Client: The target is arsenate reductase from Mucorales fungi, possibly just one domain of it: MPKLTVFHNPTCTKSKRSVACLQENRNDTNYDLDVIEYQVNPPSTETLKILSEYLGLTKKDVSTTPWDYLLRPEAQGKAKSFQEAYEIIQANPVLLERPFVIDWDRKLAVLGRPDISLVEKLVAERIELAKQQ

The starting binder is a nanobody: EVQLVESGGGLVQPGGSLTLSCAASGSISGIRNMAWYRQAPGKKRELVAGINRRGFAFYMDSVKGRFTISRDNAKNSVYLQMNSLRAEDTAVYYCAAEYELSDDGDELYWGQGTLVTVSS

Predicted starting complex, target first:
């Protein structure tokens, strides 16, 4: 069963809408869903490295500051590397941008901002893949 | 309060190119992402491309490789270079700015829209 993980803030409207989309579309044939309240259970540095890779942030020439994509605006510009961004998040998990959704089996991730369109697309693709198996 | 003004829409033949511009004014320090959306007649408004404050761009699959979003922070402007235009790209294109309001996250400011028509 393919596994999806969503890093959720229960007070954030876009995070709640992403979780609702993921929960409402889940069934016994398409995917398992792991909902992580990252402010209580923050992702490890290893998980943040995987998230960065699956988002495509670590590819050459993507941006001069690709790690800022992981961070809320108030923390953007404060890190000079991925490692520093991970340290910022480890020290204060509220600074992680949200909601991120990881598709472990496809090795990709999306952010549900500025709206949940990318989350909806990810779900639609999982529904379609389940029909073909 | 943020105000967005789009320009650059028009009529173009299939395979042609257009550049859309969006200038932001007002309380611009709180803007997170800027984005282009489009709405074809009878369809839901959809995300096309977005760009964060630090210049990281992302695209929906339907436009990837054909459209390029860019941002000029000195001019508080965002641009959409549209190449290899197709009939299905015909829509009103809207500039949007995501503004941080606590953890609500639903505050989008919208421009008035600019019409792009791709027709032979």
């Amino acid at each position: 069963m393919p596994k999806l993980t969503v890093f959720h803030n229960p007070t954030c409207t876009k995070s709640k809408r992403s979780v609702a989309c993921l929960q409402e579309n889940r069934n016994d044939t398409n995917y398992d869903l792991d909902v992580i309240e990252y402010q209580v259970n923050p992702p490890s540095t290893e998980t943040l490295k995987i998230l960065s890779e699956y988002l495509g942030l670590t590819k050459k020439d993507v941006s001069t500051t690709p790690w800022d994509y992981l961070l809320r605006p108030e923390a953007q510009g404060k890190a000079k590397s991925f490692q520093e961004a991970y340290e910022i998040i480890q020290a204060n998990p509220v600074l992680l941008e949200r909601p991120f959704v990881i598709d472990w089996d496809r090795k990709l991730a999306v952010l549900g901002r500025p709206d949940i369109s990318l989350v909806e697309k990810l779900v639609a693709e999982r529904i379609e893949l389940a029909k073909q198996q | 309060e943020v105000q967005l003004v789009e320009s650059g829409g028009g009529l173009v033949q299939p395979g042609g190119s257009l550049t859309l511009s969006c200038a932001a004014s007002g309380s611009i320090s709180g803007i997170r992402n800027m984005a282009w959306y489009r709405q074809a007649p009878g369809k839901k408004r959809e995300l096309v491309a977005g760009i964060n404050r630090r210049g990281f761009a992302f695209y929906m699959d339907s436009v990837k490789g054909r459209f390029t979003i860019s941002r000029d922070n000195a001019k508080n402007s965002v641009y959409l270079q549209m190449n290899s235009l197709r009939a299905e790209d015909t829509a009103v294109y809207y500039c949007a700015a995501e503004y941080e309001l606590s953890d609500d996250g639903d505050e989008l400011y919208w421009g008035q829209g600019t019409l792009v028509t791709v027709s032979s």

Where does it sit?

Consultant: On a patch of helices and loops that includes the target's basic K14, R72, R98 and R113 and its hydrophobic L57, Y69 and P114. Numbering runs sequentially along each chain, not by an antibody scheme. All structures and outcomes here are computed, not measured.

Client: Binder A35, in CDR1, grazes target P114. True or false: A35T weakens binding.

Consultant: True, predicted binding is far weaker, with no reliable pose. The branched threonine may be too large here.

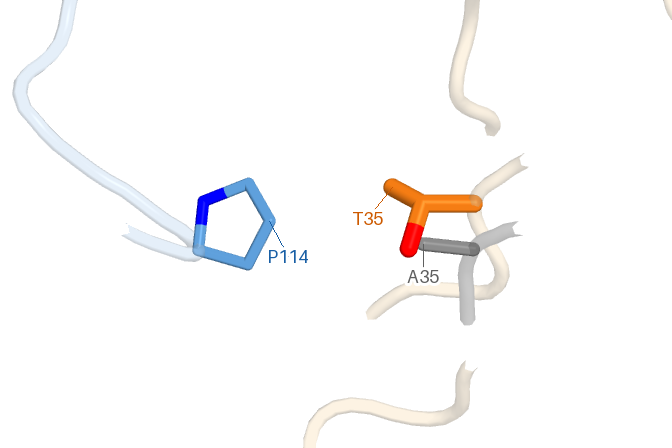
A35T beside target P114, with the old side chain gray, the new one orange and the target blue. These views use one predicted model apiece and draw its polar contacts as dashes; the text goes by what most predictions agree on, which may be fewer bonds.

Client: Binder R53, in CDR2, brushes target P73 and Q76, while D106, in CDR3, rests on target T13 and salt-bridges R17. Does the R53Y/D106W variant bind more tightly than the parent sequence, our best so far?

Consultant: No, far less tightly in the prediction. No clear pose emerges. Losing the salt bridge may hurt, but either bulky ring could be responsible.

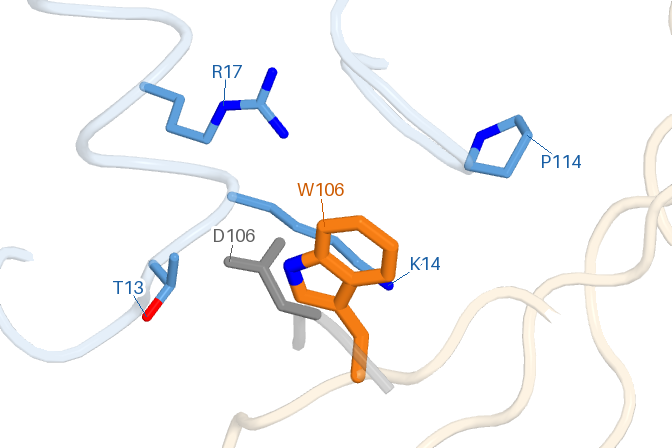
D106W with target T13, K14, R17 and P114.

Client: Binder F56, in CDR2, lies against target L57, V62 and Y69. Which binds more tightly, the F56L variant or the parent sequence?

Consultant: The parent sequence is predicted to. The variant's placement is uncertain, and leucine probably covers this hydrophobic patch less well than a ring.

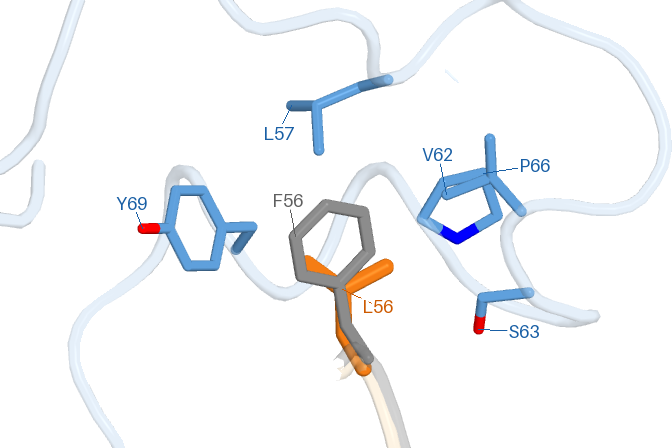
F56L with target L57, V62 and Y69.

Client: Binder D103, in CDR3, salt-bridges target R98 and shares a backbone hydrogen bond with T13. What does D103Y do to binding?

Consultant: Predicted binding becomes far stronger, and this becomes the parent sequence. The tyrosine nestles against target R72, V94 and R98 and hydrogen-bonds to Q39 and the V94 backbone, while its own backbone bonds to R98. Binder D104 gains bonds to target N9 and T11, though binder D106 leaves target T13 and R17. A ring with a polar tip seems to fill a pocket that aspartate cannot.

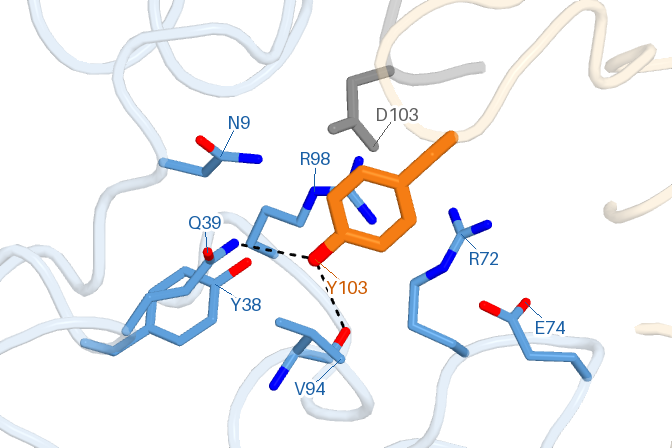
D103Y with target Q39, R72, V94 and R98.

Client: If we replace that tyrosine, set among target Q39, R72, V94 and R98, through Y103H, should we expect improvement?

Consultant: No, expect a steep decline. Histidine makes no lasting contact, and binder D104 loses bonds to target N9 and T13. The smaller ring presumably cannot span the pocket.

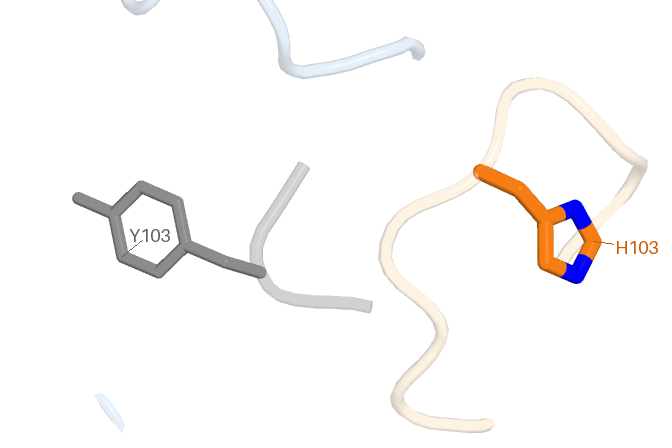
Y103H, with the old binder laid onto the new pose and no target residue close enough to draw.

Client: Binder E98, in CDR3, salt-bridges target K14 and R113 and touches P114. True or false: E98V weakens binding.

Consultant: True, modelled binding is much weaker, without a dependable pose. Valine likely deprives those basic residues of a partner.

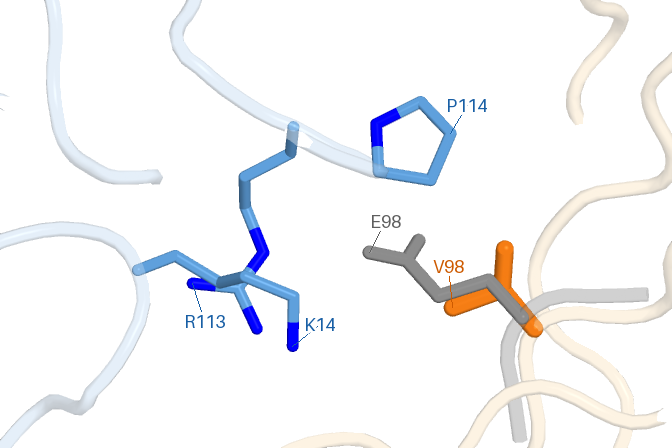
E98V with target K14, R113 and P114.

Client: Binder F58, in CDR2, leans on target P114 and L118, and binder D104 hydrogen-bonds to target N9, T11 and T13. Does F58Y/D104E bind more tightly than the parent sequence?

Consultant: No, it is predicted to bind far less tightly. The tyrosine contacts target Y69 and P114 but not L118, and the glutamate keeps the T13 backbone bond but loses those to N9 and T11. The longer acid may fit poorly, though neither mutation is isolated.

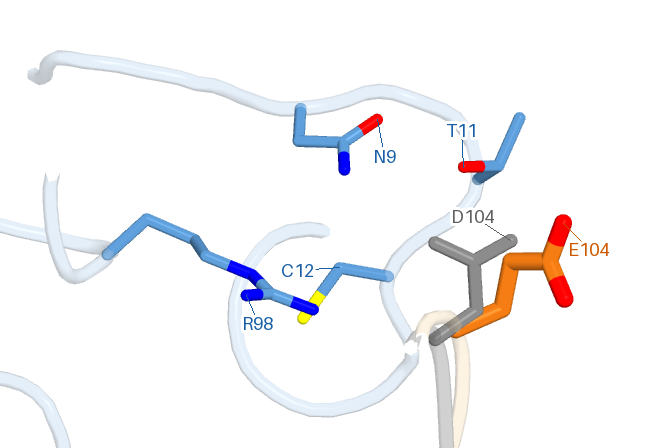
D104E with target N9, T11, C12 and R98.

Client: Binder R32, in CDR1, touches target P73 and salt-bridges E97, but lies near the like-charged R72 and R113. Binder R54, in CDR2, pairs with target D68 and touches Q76. Which binds more tightly, R32Q/R54Y or the parent sequence?

Consultant: The parent sequence, by a wide computed margin. The variant has no convincing pose, perhaps because two salt bridges go without compensation.

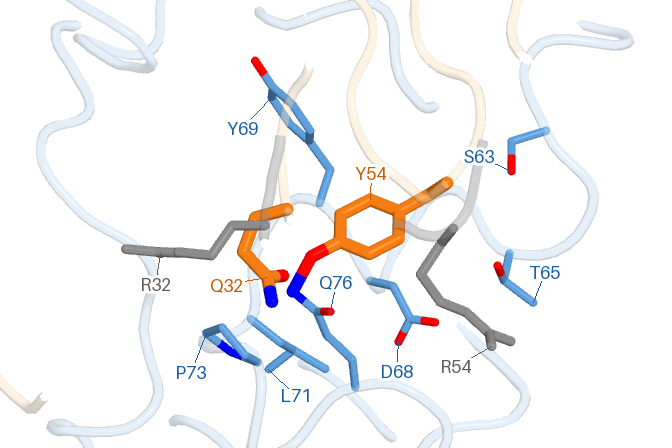
R54Y and R32Q with target residues including D68, P73 and Q76.

Client: Binder F56 covers target L57, V62 and Y69, and binder D106 now salt-bridges target K14 and R113. What consequence does F56L/D106E have?

Consultant: Predicted binding becomes far weaker. Leucine keeps the same neighbors, glutamate pairs with target R72 and R113, and binder D104 trades its backbone bond with target T13 for a salt bridge to R98. CDR3 may be displaced, but F56L is also unfavorable alone.

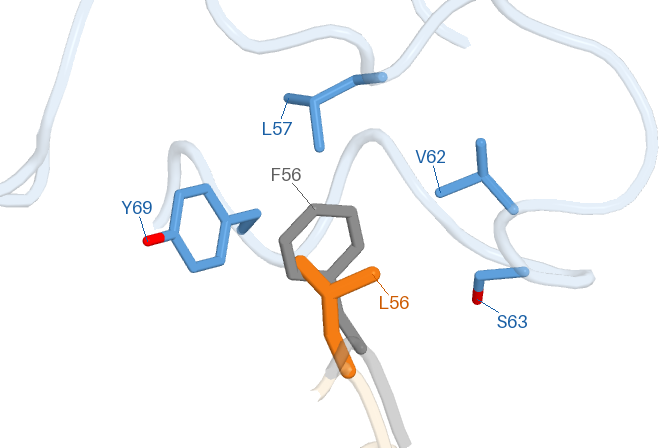
F56L with target L57, V62, S63 and Y69.

Client: In CDR3, binder E100 salt-bridges target R72 near the acidic E74, and binder L108 skims target P114. Should we expect E100G/L108W to improve the binder?

Consultant: No, expect a large decline, with no settled pose. The lost charge, a floppier loop or tryptophan's bulk could each contribute.

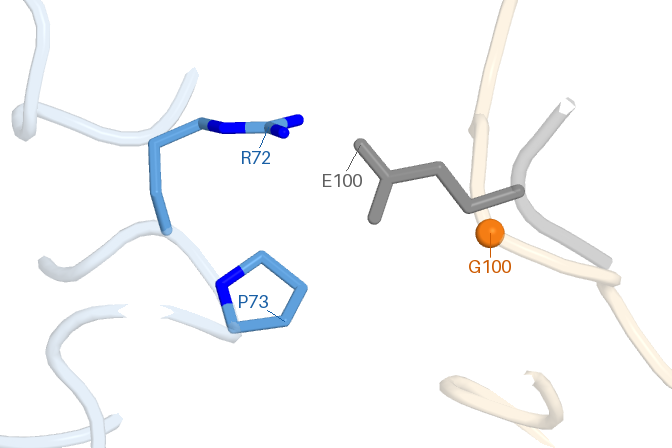
E100G with target R72 and P73, the variant laid onto the earlier design's pose.

Client: Binder R54 pairs with target D68, and binder F56 sits on target L57, V62 and Y69. True or false: R54L/F56D weakens binding.

Consultant: True, it is predicted to be far weaker. Leucine touches target D68 and Q76 without a salt bridge, and aspartate only hydrogen-bonds to target S63. Uncovering the hydrophobic patch is a plausible part of the cost.

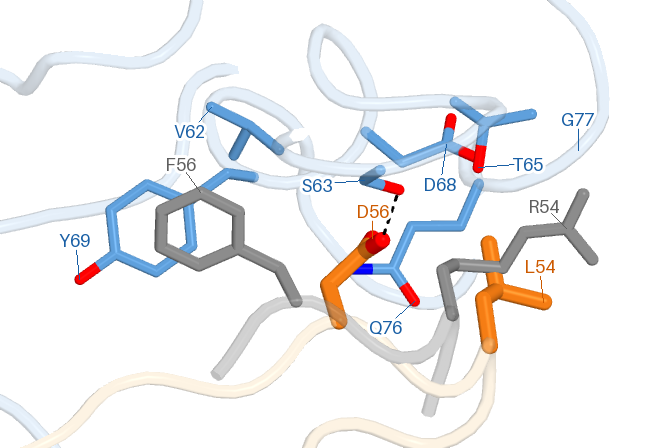
R54L and F56D with target V62, S63, D68, Y69 and Q76.

Client: Binder G105 scarcely reaches target T13, while binder D106 pairs with target K14 and R113. Does G105D/S106 in place of that pair, meaning G105D/D106S, bind more tightly than the parent sequence?

Consultant: Yes, more tightly as modelled, and both mutations are kept. The new aspartate hydrogen-bonds to target T13, and the serine to K14 and R113, although binder E98 loses its bridge to target K14. Moving the acid along seems to add a contact while preserving the loop's charge.

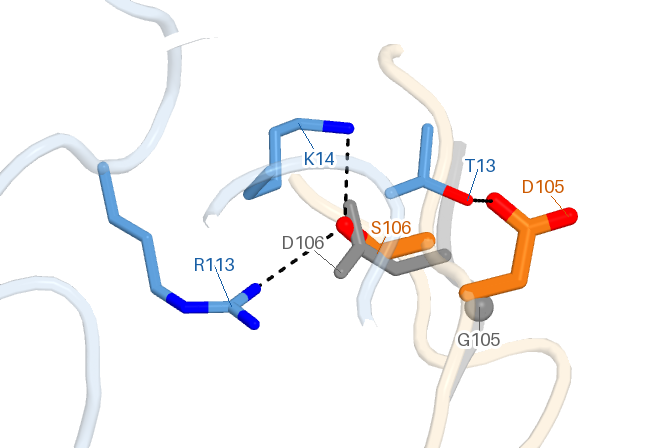
G105D and D106S with target T13, K14 and R113.

Client: Binder Y103 occupies the pocket by target Q39 and V94, and binder D104 bonds to target N9, T11 and T13. Which binds more tightly, Y103Q/D104F or the parent sequence?

Consultant: The parent sequence, by far, in the prediction. Glutamine offers only backbone bonds to target R72 and R98. Phenylalanine keeps the T11 packing and a T13 backbone bond. Both positions lose their side-chain hydrogen bonds, which probably matters.

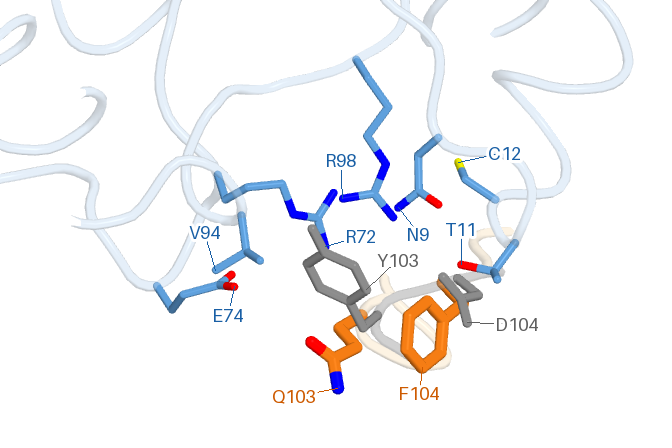
Y103Q and D104F with target N9, T11, R72, V94 and R98.

Client: Binder R32 contacts target P73, E97 and R113, and binder S106 bonds to target K14 and R113. What does R32M/S106Y do to binding?

Consultant: Computed binding becomes much weaker, and the pose is unresolved. Tyrosine may crowd the serine's niche, but methionine's share is unknown.

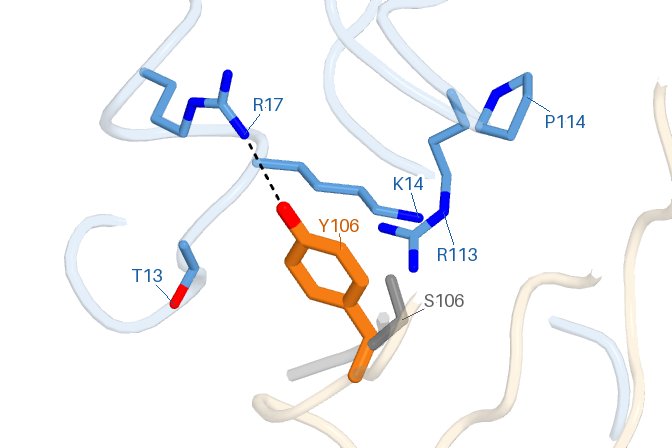
S106Y with target T13, K14, R17 and R113.

Client: Binder E98 salt-bridges target R113, and binder Y103 lies against target R72, V94 and R98. Should we expect improvement from E98R/Y103R?

Consultant: No, expect a sharp decline. There is no trustworthy pose, and the target's arginines likely repel the added ones.

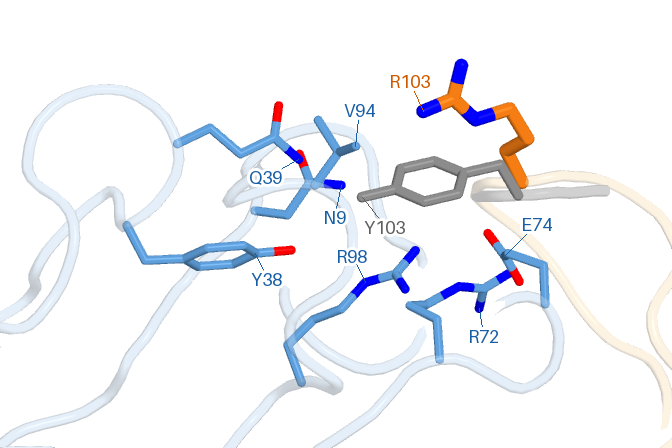
Y103R with target Q39, R72, V94 and R98, the variant laid onto the earlier design's pose.

Client: Binder N33, in CDR1, lightly touches target R113 and P114, as binder R53 does target P73 and Q76. True or false: N33L/R53M weakens binding.

Consultant: False; predicted binding barely shifts, and the parent sequence stays. Leucine settles on target P114 and methionine grazes Q76, while binder S106 loses its bond to target R113 and binder L47 leaves target L118. Gains and losses may cancel.

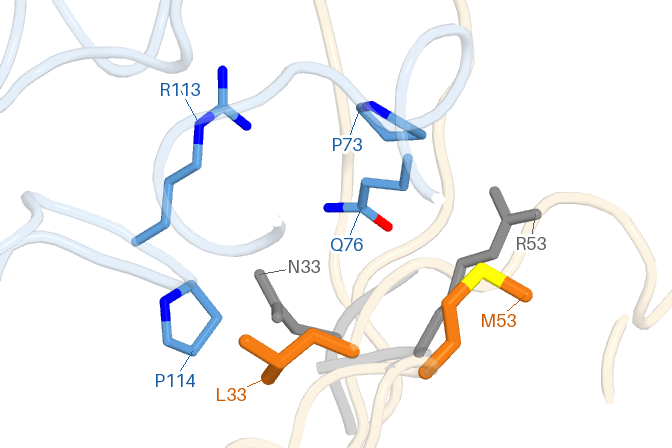
N33L and R53M with target P73, Q76, R113 and P114.

Client: Binder F58 rests on target P114 and L118, and binder Y103 fills the pocket by target V94. Does F58N/Y103D bind more tightly than the parent sequence?

Consultant: No, far less tightly by prediction. Asparagine hardly reaches target Y69 and L118, and aspartate makes only backbone bonds to target R72 and R98. Undoing D103Y probably hurts, and losing a second ring may add to it.

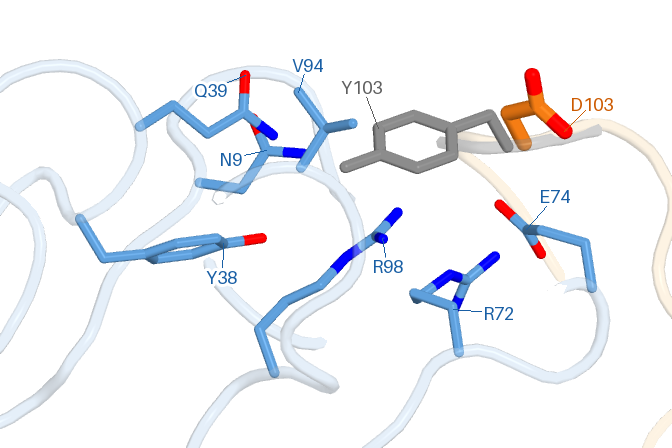
Y103D with target Q39, R72, V94 and R98.

Client: Binder R32 still pairs with target E97 close to R72 and R113, and binder R54 with target D68. Which binds more tightly, R32N/R54S or the parent sequence?

Consultant: The variant is predicted to, so both mutations are kept. Asparagine touches target P73, and serine hydrogen-bonds to S63 and the T65 backbone. Binder N52, R53 and F56 gain contacts with target Y69, P73 and G56, respectively. Less repulsion and a closer-fitting CDR2 may outweigh the lost salt bridges. The other variants lacking these arginines fare badly, so the replacements and accompanying mutations appear to matter.

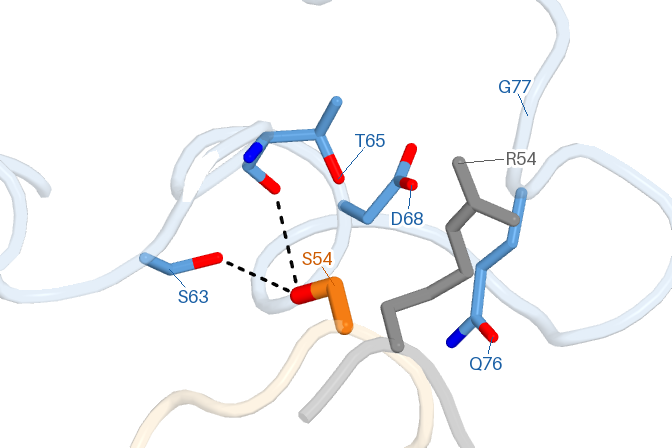
R54S with target S63, T65, D68 and Q76.

Client: Which design is best overall?

Consultant: The one carrying R32N, R54S, D103Y, G105D and D106S, with a confidently modelled interface and far better predicted binding than the start: EVQLVESGGGLVQPGGSLTLSCAASGSISGINNMAWYRQAPGKKRELVAGINRSGFAFYMDSVKGRFTISRDNAKNSVYLQMNSLRAEDTAVYYCAAEYELSYDDSELYWGQGTLVTVSS

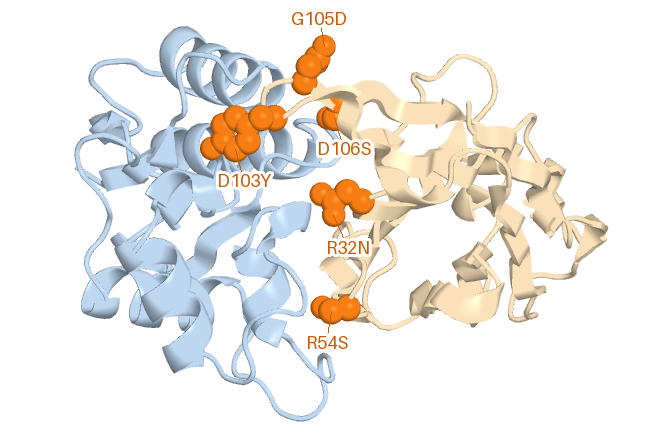
The final complex, with the target pale blue, the binder pale orange and side chains that differ from the start as orange spheres.

Client: What does this target want from a binder?

Consultant: The predictions most clearly favor tyrosine at binder position 103, where it both packs and hydrogen-bonds; histidine and aspartate do much worse. They favor phenylalanine at 56 on the hydrophobic patch, glutamate at 98 facing target R113, and a small alanine at 35.

Less certainly, because the evidence comes from paired mutations, they favor phenylalanine at 58, glutamate at 100, aspartates at 104 and 105 along the target's T11 to T13 stretch, and small polar side chains at 32, 54 and 106. They argue against shrinking the interface's aromatic residues, putting large rings at 106, or pointing positive charge at the target's arginines.